The target is a bacterial integron gene cassette protein: MAEGSDREISVDDSISVEPLDADKVQRIQTFLGLAGLQGAPSLSDAGIFYVRPHDGISLGSSRVESALQHLKTQYHQLRFELLSE

The starting minibinder: SLEKEFEKIFERILKSEDEVSLSEAKRLIELIEKIAEREGNKKAKELKNIARDALAYVKNLDSNTMKDFLKKLVKYAASKSPALAKIYKKVSQ

Folding the sequences together gives this model.
Amino acid sequence: MAEGSDREISVDDSISVEPLDADKVQRIQTFLGLAGLQGAPSLSDAGIFYVRPHDGISLGSSRVESALQHLKTQYHQLRFELLSE
Amino acid sequence: SLEKEFEKIFERILKSEDEVSLSEAKRLIELIEKIAEREGNKKAKELKNIARDALAYVKNLDSNTMKDFLKKLVKYAASKSPALAKIYKKVSQ
């Protein structure tokens, strides 16, 4: 059990990992929107960015696969996790 | 001029039933980037970055998806660039 919760406030109030640069998050979210997707960084896992469909796009479509490939190439330190609804 | 060339390509994409070629798509995106580069403010910088993402992405799209994506991209670009907003209004009226 982590007893640093009172010290770090990382357990309750600041348990989240330090977020991505806001400009970088906005750029990724804008690109995803143009590709018919949406997404947000994980609040708990550093380096994870969750992605889901927005405009009724099939998850297996070439549009989705190409968008994720581009993002992985551009942001190699991030893991893009595709979530179905 | 860059604006004149952009207007010509965008009008063709919007009004033509023909497929959009990859070379037309790339040129349109490049024109967006060049026009954004001239403006130099924060909104233009955001647009320039998105144009670069779009250029890398578009090569892997089929024709119908490409056309839909380019229309969305131009609408976004018009929200960030006054020069492109004027052209967008003119072509879309």
């Amino acid at each position: 059990m982590a007893e640093g919760s009172d010290r770090e406030i990382s357990v309750d109030d600041s348990i989240s990992v330090e977020p991505l640069d806001a400009d970088k998050v906005q750029r990724i979210q804008t690109f995803l929107g143009l590709a018919g997707l949406q997404g947000a960084p994980s609040l708990s896992d550093a380096g994870i960015f969750y992605v889901r469909p927005h405009d009724g796009i099939s998850l297996g479509s070439s549009r989705v696969e190409s968008a994720l490939q581009h993002l992985k190439t551009q942001y190699h330190q991030l893991r893009f996790e595709l979530l179905s609804e | 001029s860059l604006e004149k060339e952009f207007e010509k390509i965008f009008e063709r994409i919007l009004k033509s039933e023909d497929e959009v070629s990859l070379s037309e798509a790339k040129r349109l995106i490049e024109l967006i980037e060049k026009i954004a580069e001239r403006e130099g403010n924060k909104k233009a910088k955001e647009l320039k970055n998105i144009a670069r993402d779009a250029l890398a992405y578009v090569k892997n799209l089929d024709s119908n998806t490409m056309k839909d994506f380019l229309k969305k991209l131009v609408k976004y670009a018009a929200s960030k660039s006054p020069a492109l907003a004027k052209i967008y209004k003119k072509v879309s009226q």

Nothing here was measured; all structures and binding effects are computational predictions.

## Round 1: E46Y/N49G/Y57L/T65D

With E46Y/N49G/Y57L/T65D, the binder was predicted to bind much worse. Binder Y57 had rested against target F31, A35, S66 and A67 and hydrogen bonded to the R63 backbone. Leucine, shorter and lacking a polar tip, lost that bond and the A35 contact, while G49 traded packing on target R27 for a backbone hydrogen bond. These losses may have outweighed new bonds from Y46 to target D23 and from D65 to target R63.

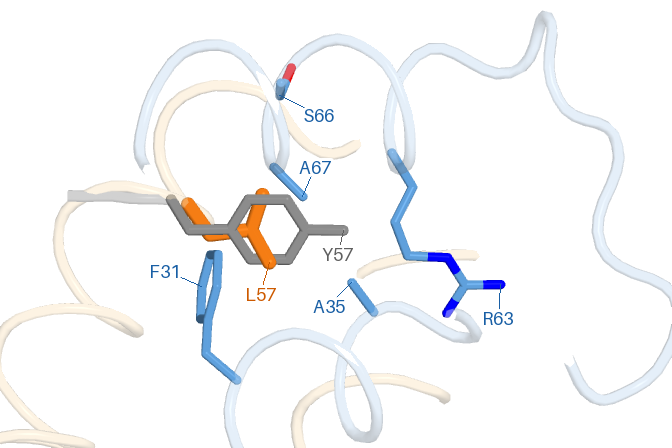
Y57L beside target F31, A35, R63, S66 and A67, with the old side chain gray, the new one orange and target residues blue. Throughout, dashed lines are the polar contacts of just the one model drawn; the description keeps to bonds found in a majority of the models.

## Round 2: E46I/T65D

Should E46I/T65D be made, the prediction said, recognition of the target would continue essentially unaltered. Binder position 46 lost only a glancing contact with target Q26. D65 added a salt bridge to target R63, but the pair showed no net benefit, so the starting sequence remained the working design.

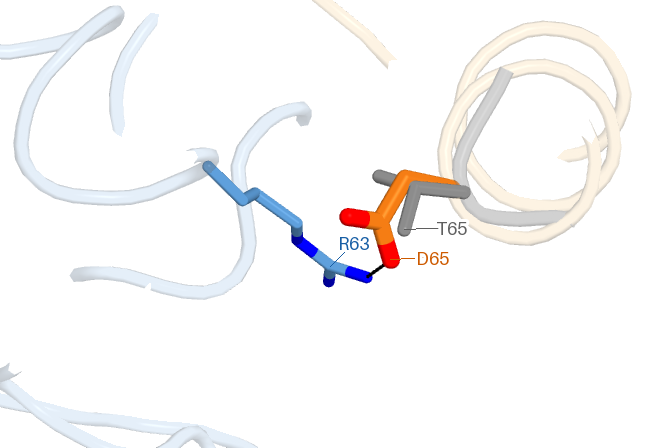
T65D beside target R63.

## Round 3: D53N/Y57M/L61Y/K72R

The computed outcome of D53N/Y57M/L61Y/K72R was a large loss of binding, with no reliable pose. Asparagine removed the charge that binder D53 had paired with target R27, and methionine removed the ring and hydroxyl of Y57. Either could have mattered, as could the other two mutations.

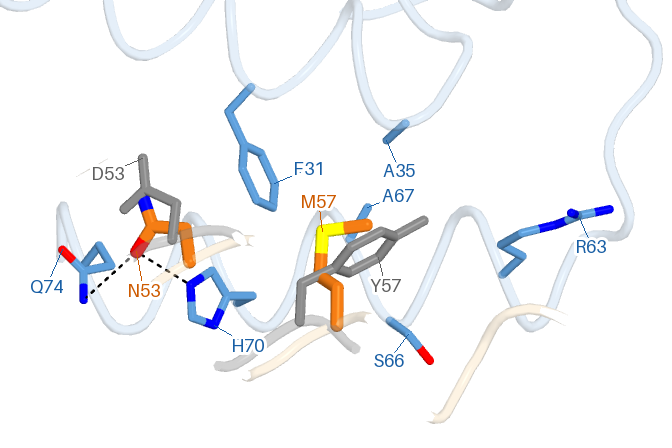
Y57M and D53N near target F31, A35, R63, S66, A67 and H70.

## Round 4: E46L/N49Q/D53K/F69L

E46L/N49Q/D53K/F69L was likely a major setback, and the model could not place the binder with confidence. Lysine put a positive charge where binder D53 had faced target R27, plausibly turning attraction into repulsion. F69L also shrank a side chain that had leaned on target L34.

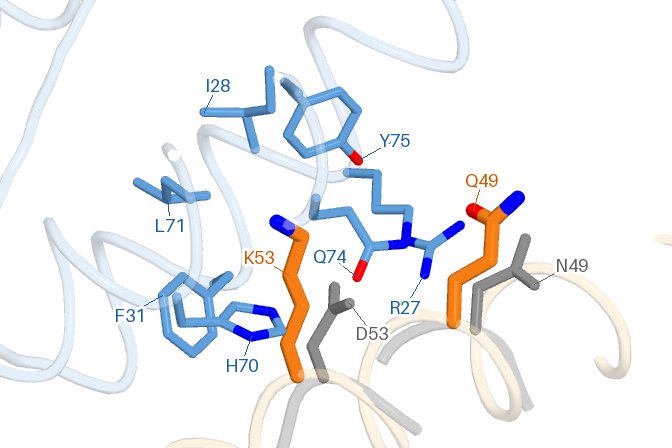
D53K and N49Q overlaid on the earlier pose, near target R27, F31 and H70.

## Round 5: I50E/D53S/K72L/L73Y

Binding was modelled for I50E/D53S/K72L/L73Y, which hurt it badly and left the pose uncertain. Binder I50 had provided a hydrophobic surface against target R27 and T30, perhaps an awkward place for glutamate. D53S and K72L also removed the charges behind salt bridges to target R27 and D55.

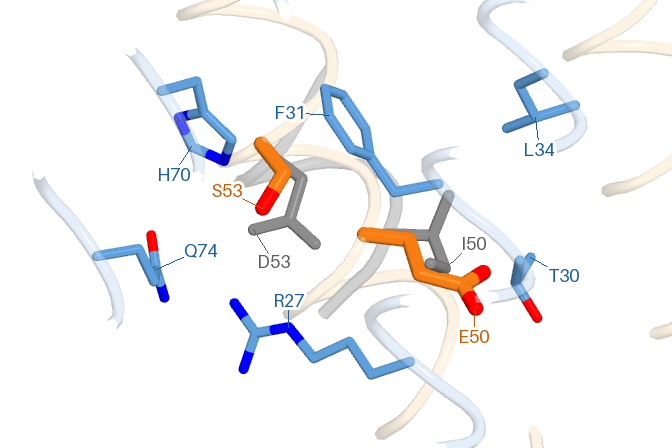
I50E and D53S overlaid on the earlier pose, near target R27, T30, F31 and L34.

## Round 6: N49D/Y76W

Predicted binding after N49D/Y76W: improved. Binder N49, on helix 3, had simply packed against target R27. The similarly sized aspartate kept that contact and added a salt bridge and a backbone hydrogen bond, so the arginine now had two acidic partners, D49 and D53. On helix 4, the larger W76 reached target L34 as well as T30, and binder E46 gained a hydrogen bond to target Q26. Either mutation could have contributed, and both entered the working design.

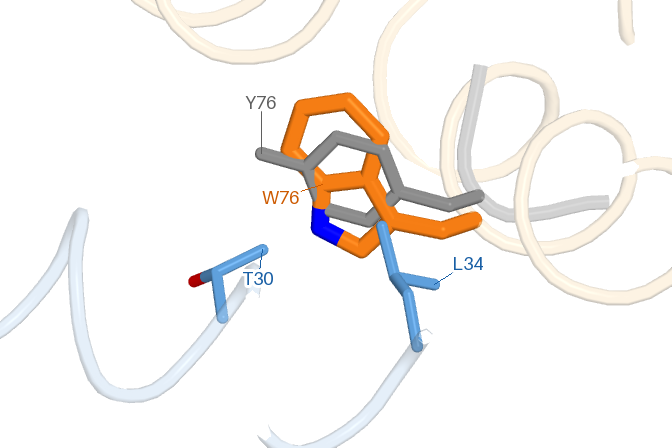
Y76W beside target T30 and L34.

## Round 7: I50S/A56S/L73D/W76L

If I50S/A56S/L73D/W76L was made, the binder was expected to bind far worse. It adopted a different pose, with binder S50, D73 and L76 meeting a patch made of target S42, L43, S44 and Y50. Stripping hydrophobic bulk from the face that had covered target R27, T30 and L34 probably undermined the original fit, despite the new hydrogen bonds.

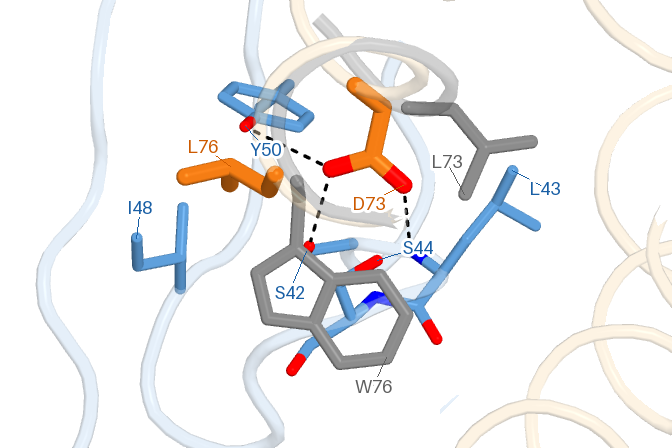
L73D and W76L near target S42, L43, S44 and Y50, with the old binder overlaid on the new pose.

## Round 8: Y57H/N64K/T65D

With Y57H/N64K/T65D, computed recognition of the target improved, and all three joined the working design. Binder H57 kept a ring against target F31, S66 and A67, packed on R63, and hydrogen bonded to S66 through both side chain and backbone. A compact polar ring seemed to suit this partly hydrophobic, partly polar spot, although it gave up tyrosine's A35 contact and bond to R63.

K64 made no lasting contact, and D65 only packed on target R63, as L61 now did too. Binder N60 lost its backbone hydrogen bond to target S66, and D68 its salt bridge to R63. Histidine was the most visible explanation for the gain, but was not tested alone.

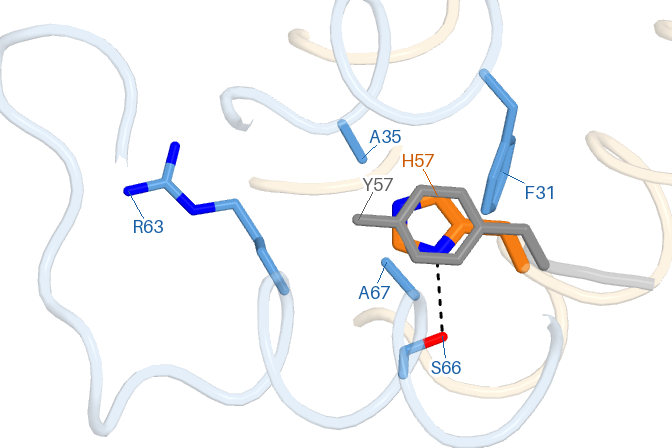
Y57H beside target F31, A35, R63, S66 and A67.

## Round 9: D53M/A56S/F69I/K80Q

The predicted outcome of D53M/A56S/F69I/K80Q was a steep loss of binding, without a trustworthy pose. In the working design, binder D53 paired with target R27, hydrogen bonded to H70 and packed on F31. Methionine could supply packing but not the polar interactions. F69I also took an aromatic ring away from target L34.

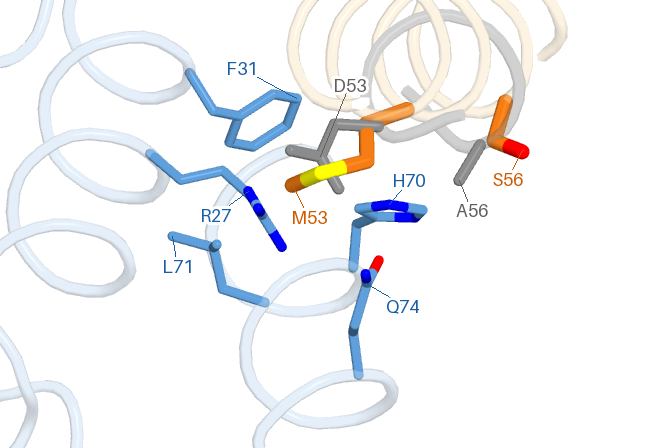
D53M and A56S near target R27, F31 and H70.

## Round 10: E46K/A56S/N60G/W76Y

E46K/A56S/N60G/W76Y was likely an improvement in binding, and the model's result made it the working design. Binder S56 kept alanine's packing on target H70 and added a hydrogen bond through its small hydroxyl. K46 still bonded to target Q26, despite the reversed charge.

G60 only grazed the target, but nearby, binder H57 gained a hydrogen bond to the target A67 backbone and binder D62 settled against target S62 with a backbone hydrogen bond. Glycine may have allowed a closer approach at the end of helix 3. Returning to Y76 gave up its position's contact with target L34, so tryptophan appeared dispensable.

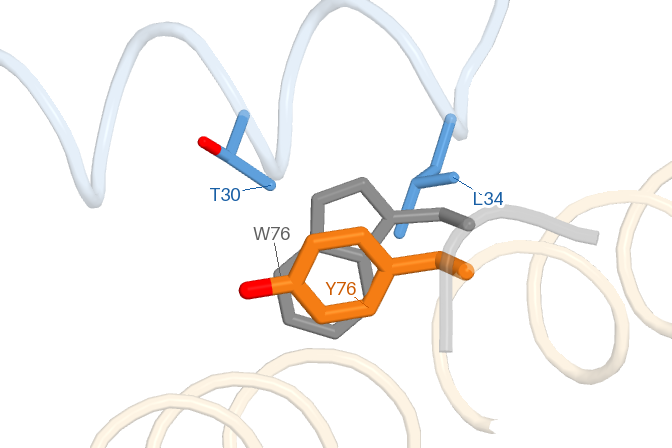
W76Y beside target T30 and L34.

## Round 11: D49N/D53E/D62S/K72S

Binding was computed for D49N/D53E/D62S/K72S, which hurt it severely. Both salt bridges to target R27 disappeared: binder N49 barely reached it, and the longer E53 hydrogen bonded to target H70 and Y75 instead. Reach therefore seemed to matter at position 53 as well as charge. The binder also lost its S56 contacts with target H70 and most of its hold on target S62. S72 removed a positive charge near target R63, but that did not rescue the set.

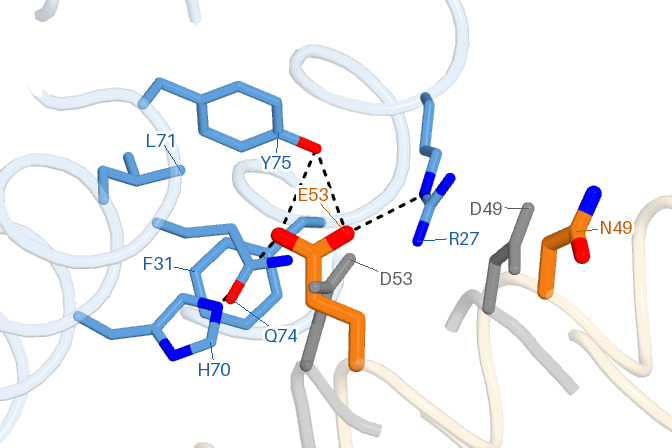
D53E and D49N near target R27, F31, H70 and Y75.

## Round 12: K46Y/D49Q/H57S/G60N

Predicted binding after K46Y/D49Q/H57S/G60N: sharply reduced, with no dependable pose. Serine was probably too small to replace the binder's H57 ring across target F31, R63, S66 and A67, and Q49 had no charge to offer target R27.

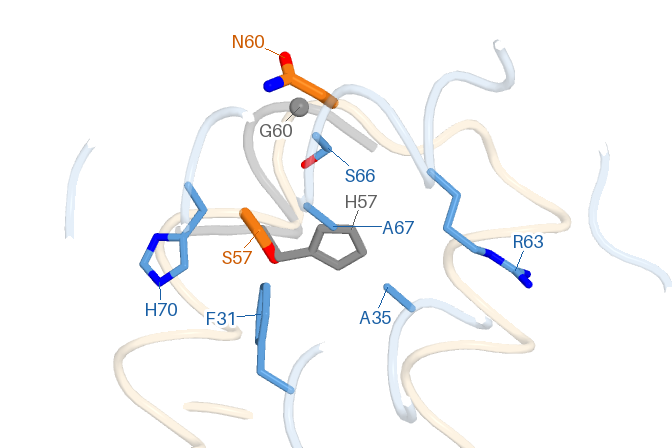
H57S and G60N near target F31, R63, S66 and A67.

## Round 13: D49V/D62Q/F69V

If D49V/D62Q/F69V was made, the model had the binder binding much worse. Binder V49 still packed on target R27 but lost the salt bridge and hydrogen bond, suggesting that packing alone was a poor substitute. Q62 only brushed target S62, and V69 fell short of the phenylalanine's contacts with target L34 and A35. The salt bridge from binder D65 to target R63 went too.

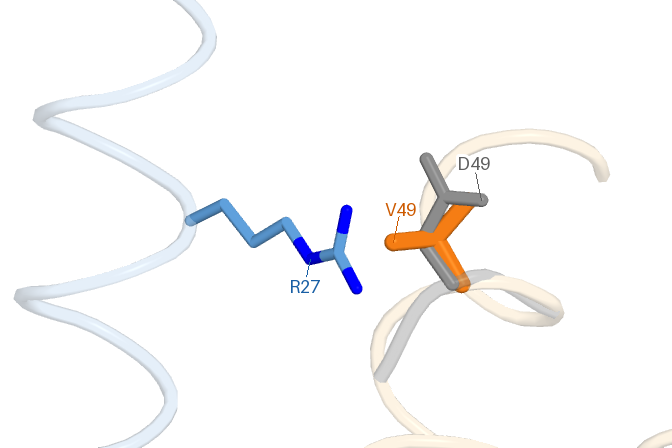
D49V beside target R27.

## Round 14: D49E/I50L/L61V/F69L

Should D49E/I50L/L61V/F69L be made, recognition was expected to deteriorate greatly, and no convincing pose emerged. Each mutation preserved chemical character but changed shape: binder positions 49 and 50 against target R27, 61 against R63, and 69 against L34 and A35. This hinted at a close steric fit, without showing where.

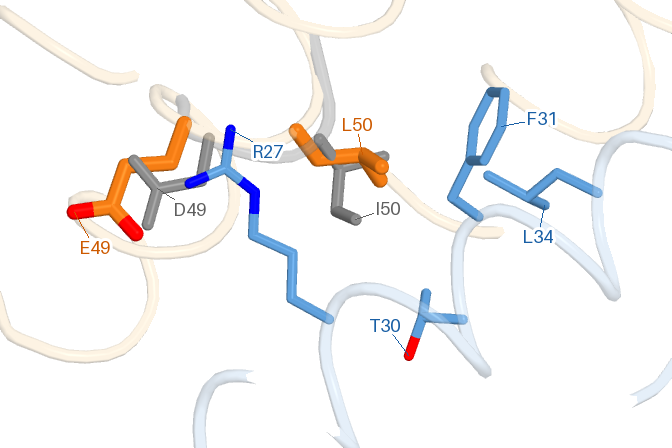
I50L and D49E overlaid on the earlier pose, near target R27, T30, F31 and L34.

## Round 15: D53N/G60Y

The modelled outcome of D53N/G60Y was a heavy loss of binding and an unresolved pose. Asparagine roughly matched binder D53 in size but could not form its salt bridge to target R27. Tyrosine may also have crowded target S62 and S66, so the charge could not take all the blame.

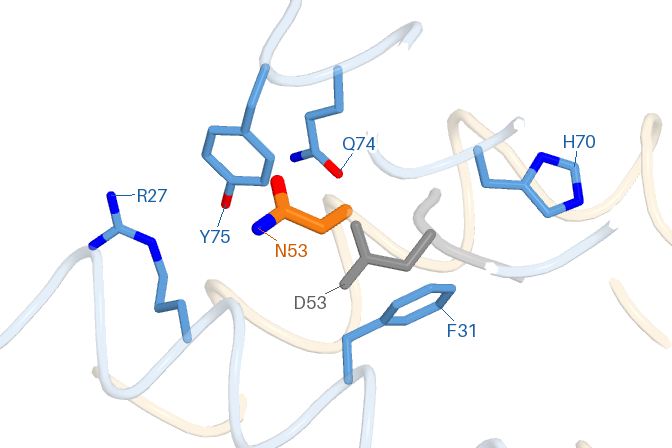
D53N near target R27, F31 and H70.

## Round 16: D49E/D65E/F69L/K72I

D49E/D65E/F69L/K72I was likely a serious setback, with no reliable pose predicted. Longer acids may have misplaced the charges that binder D49 and D65 had presented to target R27 and R63. Both side chains covering target L34, at binder positions 69 and 72, changed as well.

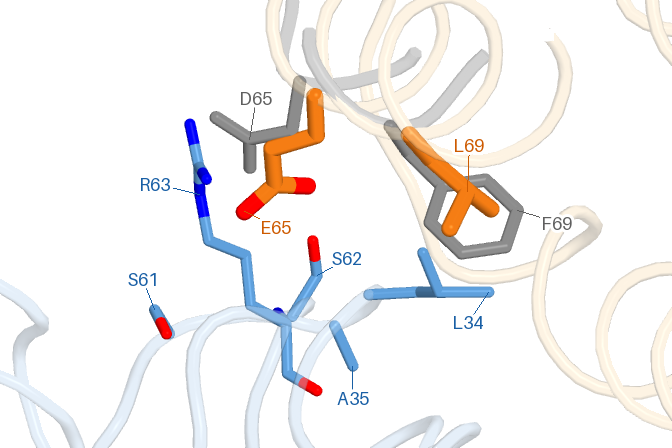
D65E and F69L overlaid on the earlier pose, near target L34, A35, S62 and R63.

## The final design

The best design came from round 10: SLEKEFEKIFERILKSEDEVSLSEAKRLIELIEKIAEREGNKKAKKLKDIARDALSHVKGLDSKDMKDFLKKLVKYAASKSPALAKIYKKVSQ

It carried E46K/N49D/A56S/Y57H/N60G/N64K/T65D, had a confidently modelled interface, and was predicted to bind far better than the start.

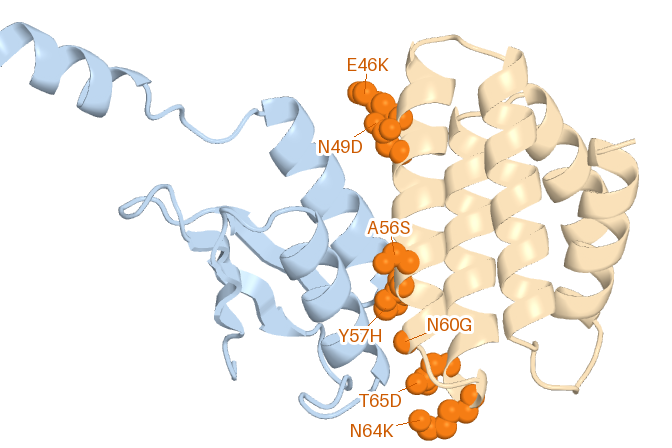
The final complex, with the target pale blue, the binder pale orange and side chains differing from the start as orange spheres.

Mutations always came in groups, so preferences at single positions remained inferences. Most consistently, the predictions favored short acids at binder positions 49 and 53 around target R27, with I50 packed alongside. They also favored a small hydroxyl at 56 for target H70 and a compact polar ring at 57 for F31, S66 and A67. Around target S62 and R63, the favored design had glycine at 60, L61 for packing, a backbone hydrogen bond from D62, and salt bridges from D65 and D68. Binder F69, K72 and Y76 covered the target's T30, L34 and A35 patch, while position 46 accepted either charge.

The predictions argued against replacing D53, lengthening or neutralizing D49, removing the ring at 57 or 69, and making position 50 polar. Every set that replaced K72 also fared badly, despite that lysine's closeness to target R63.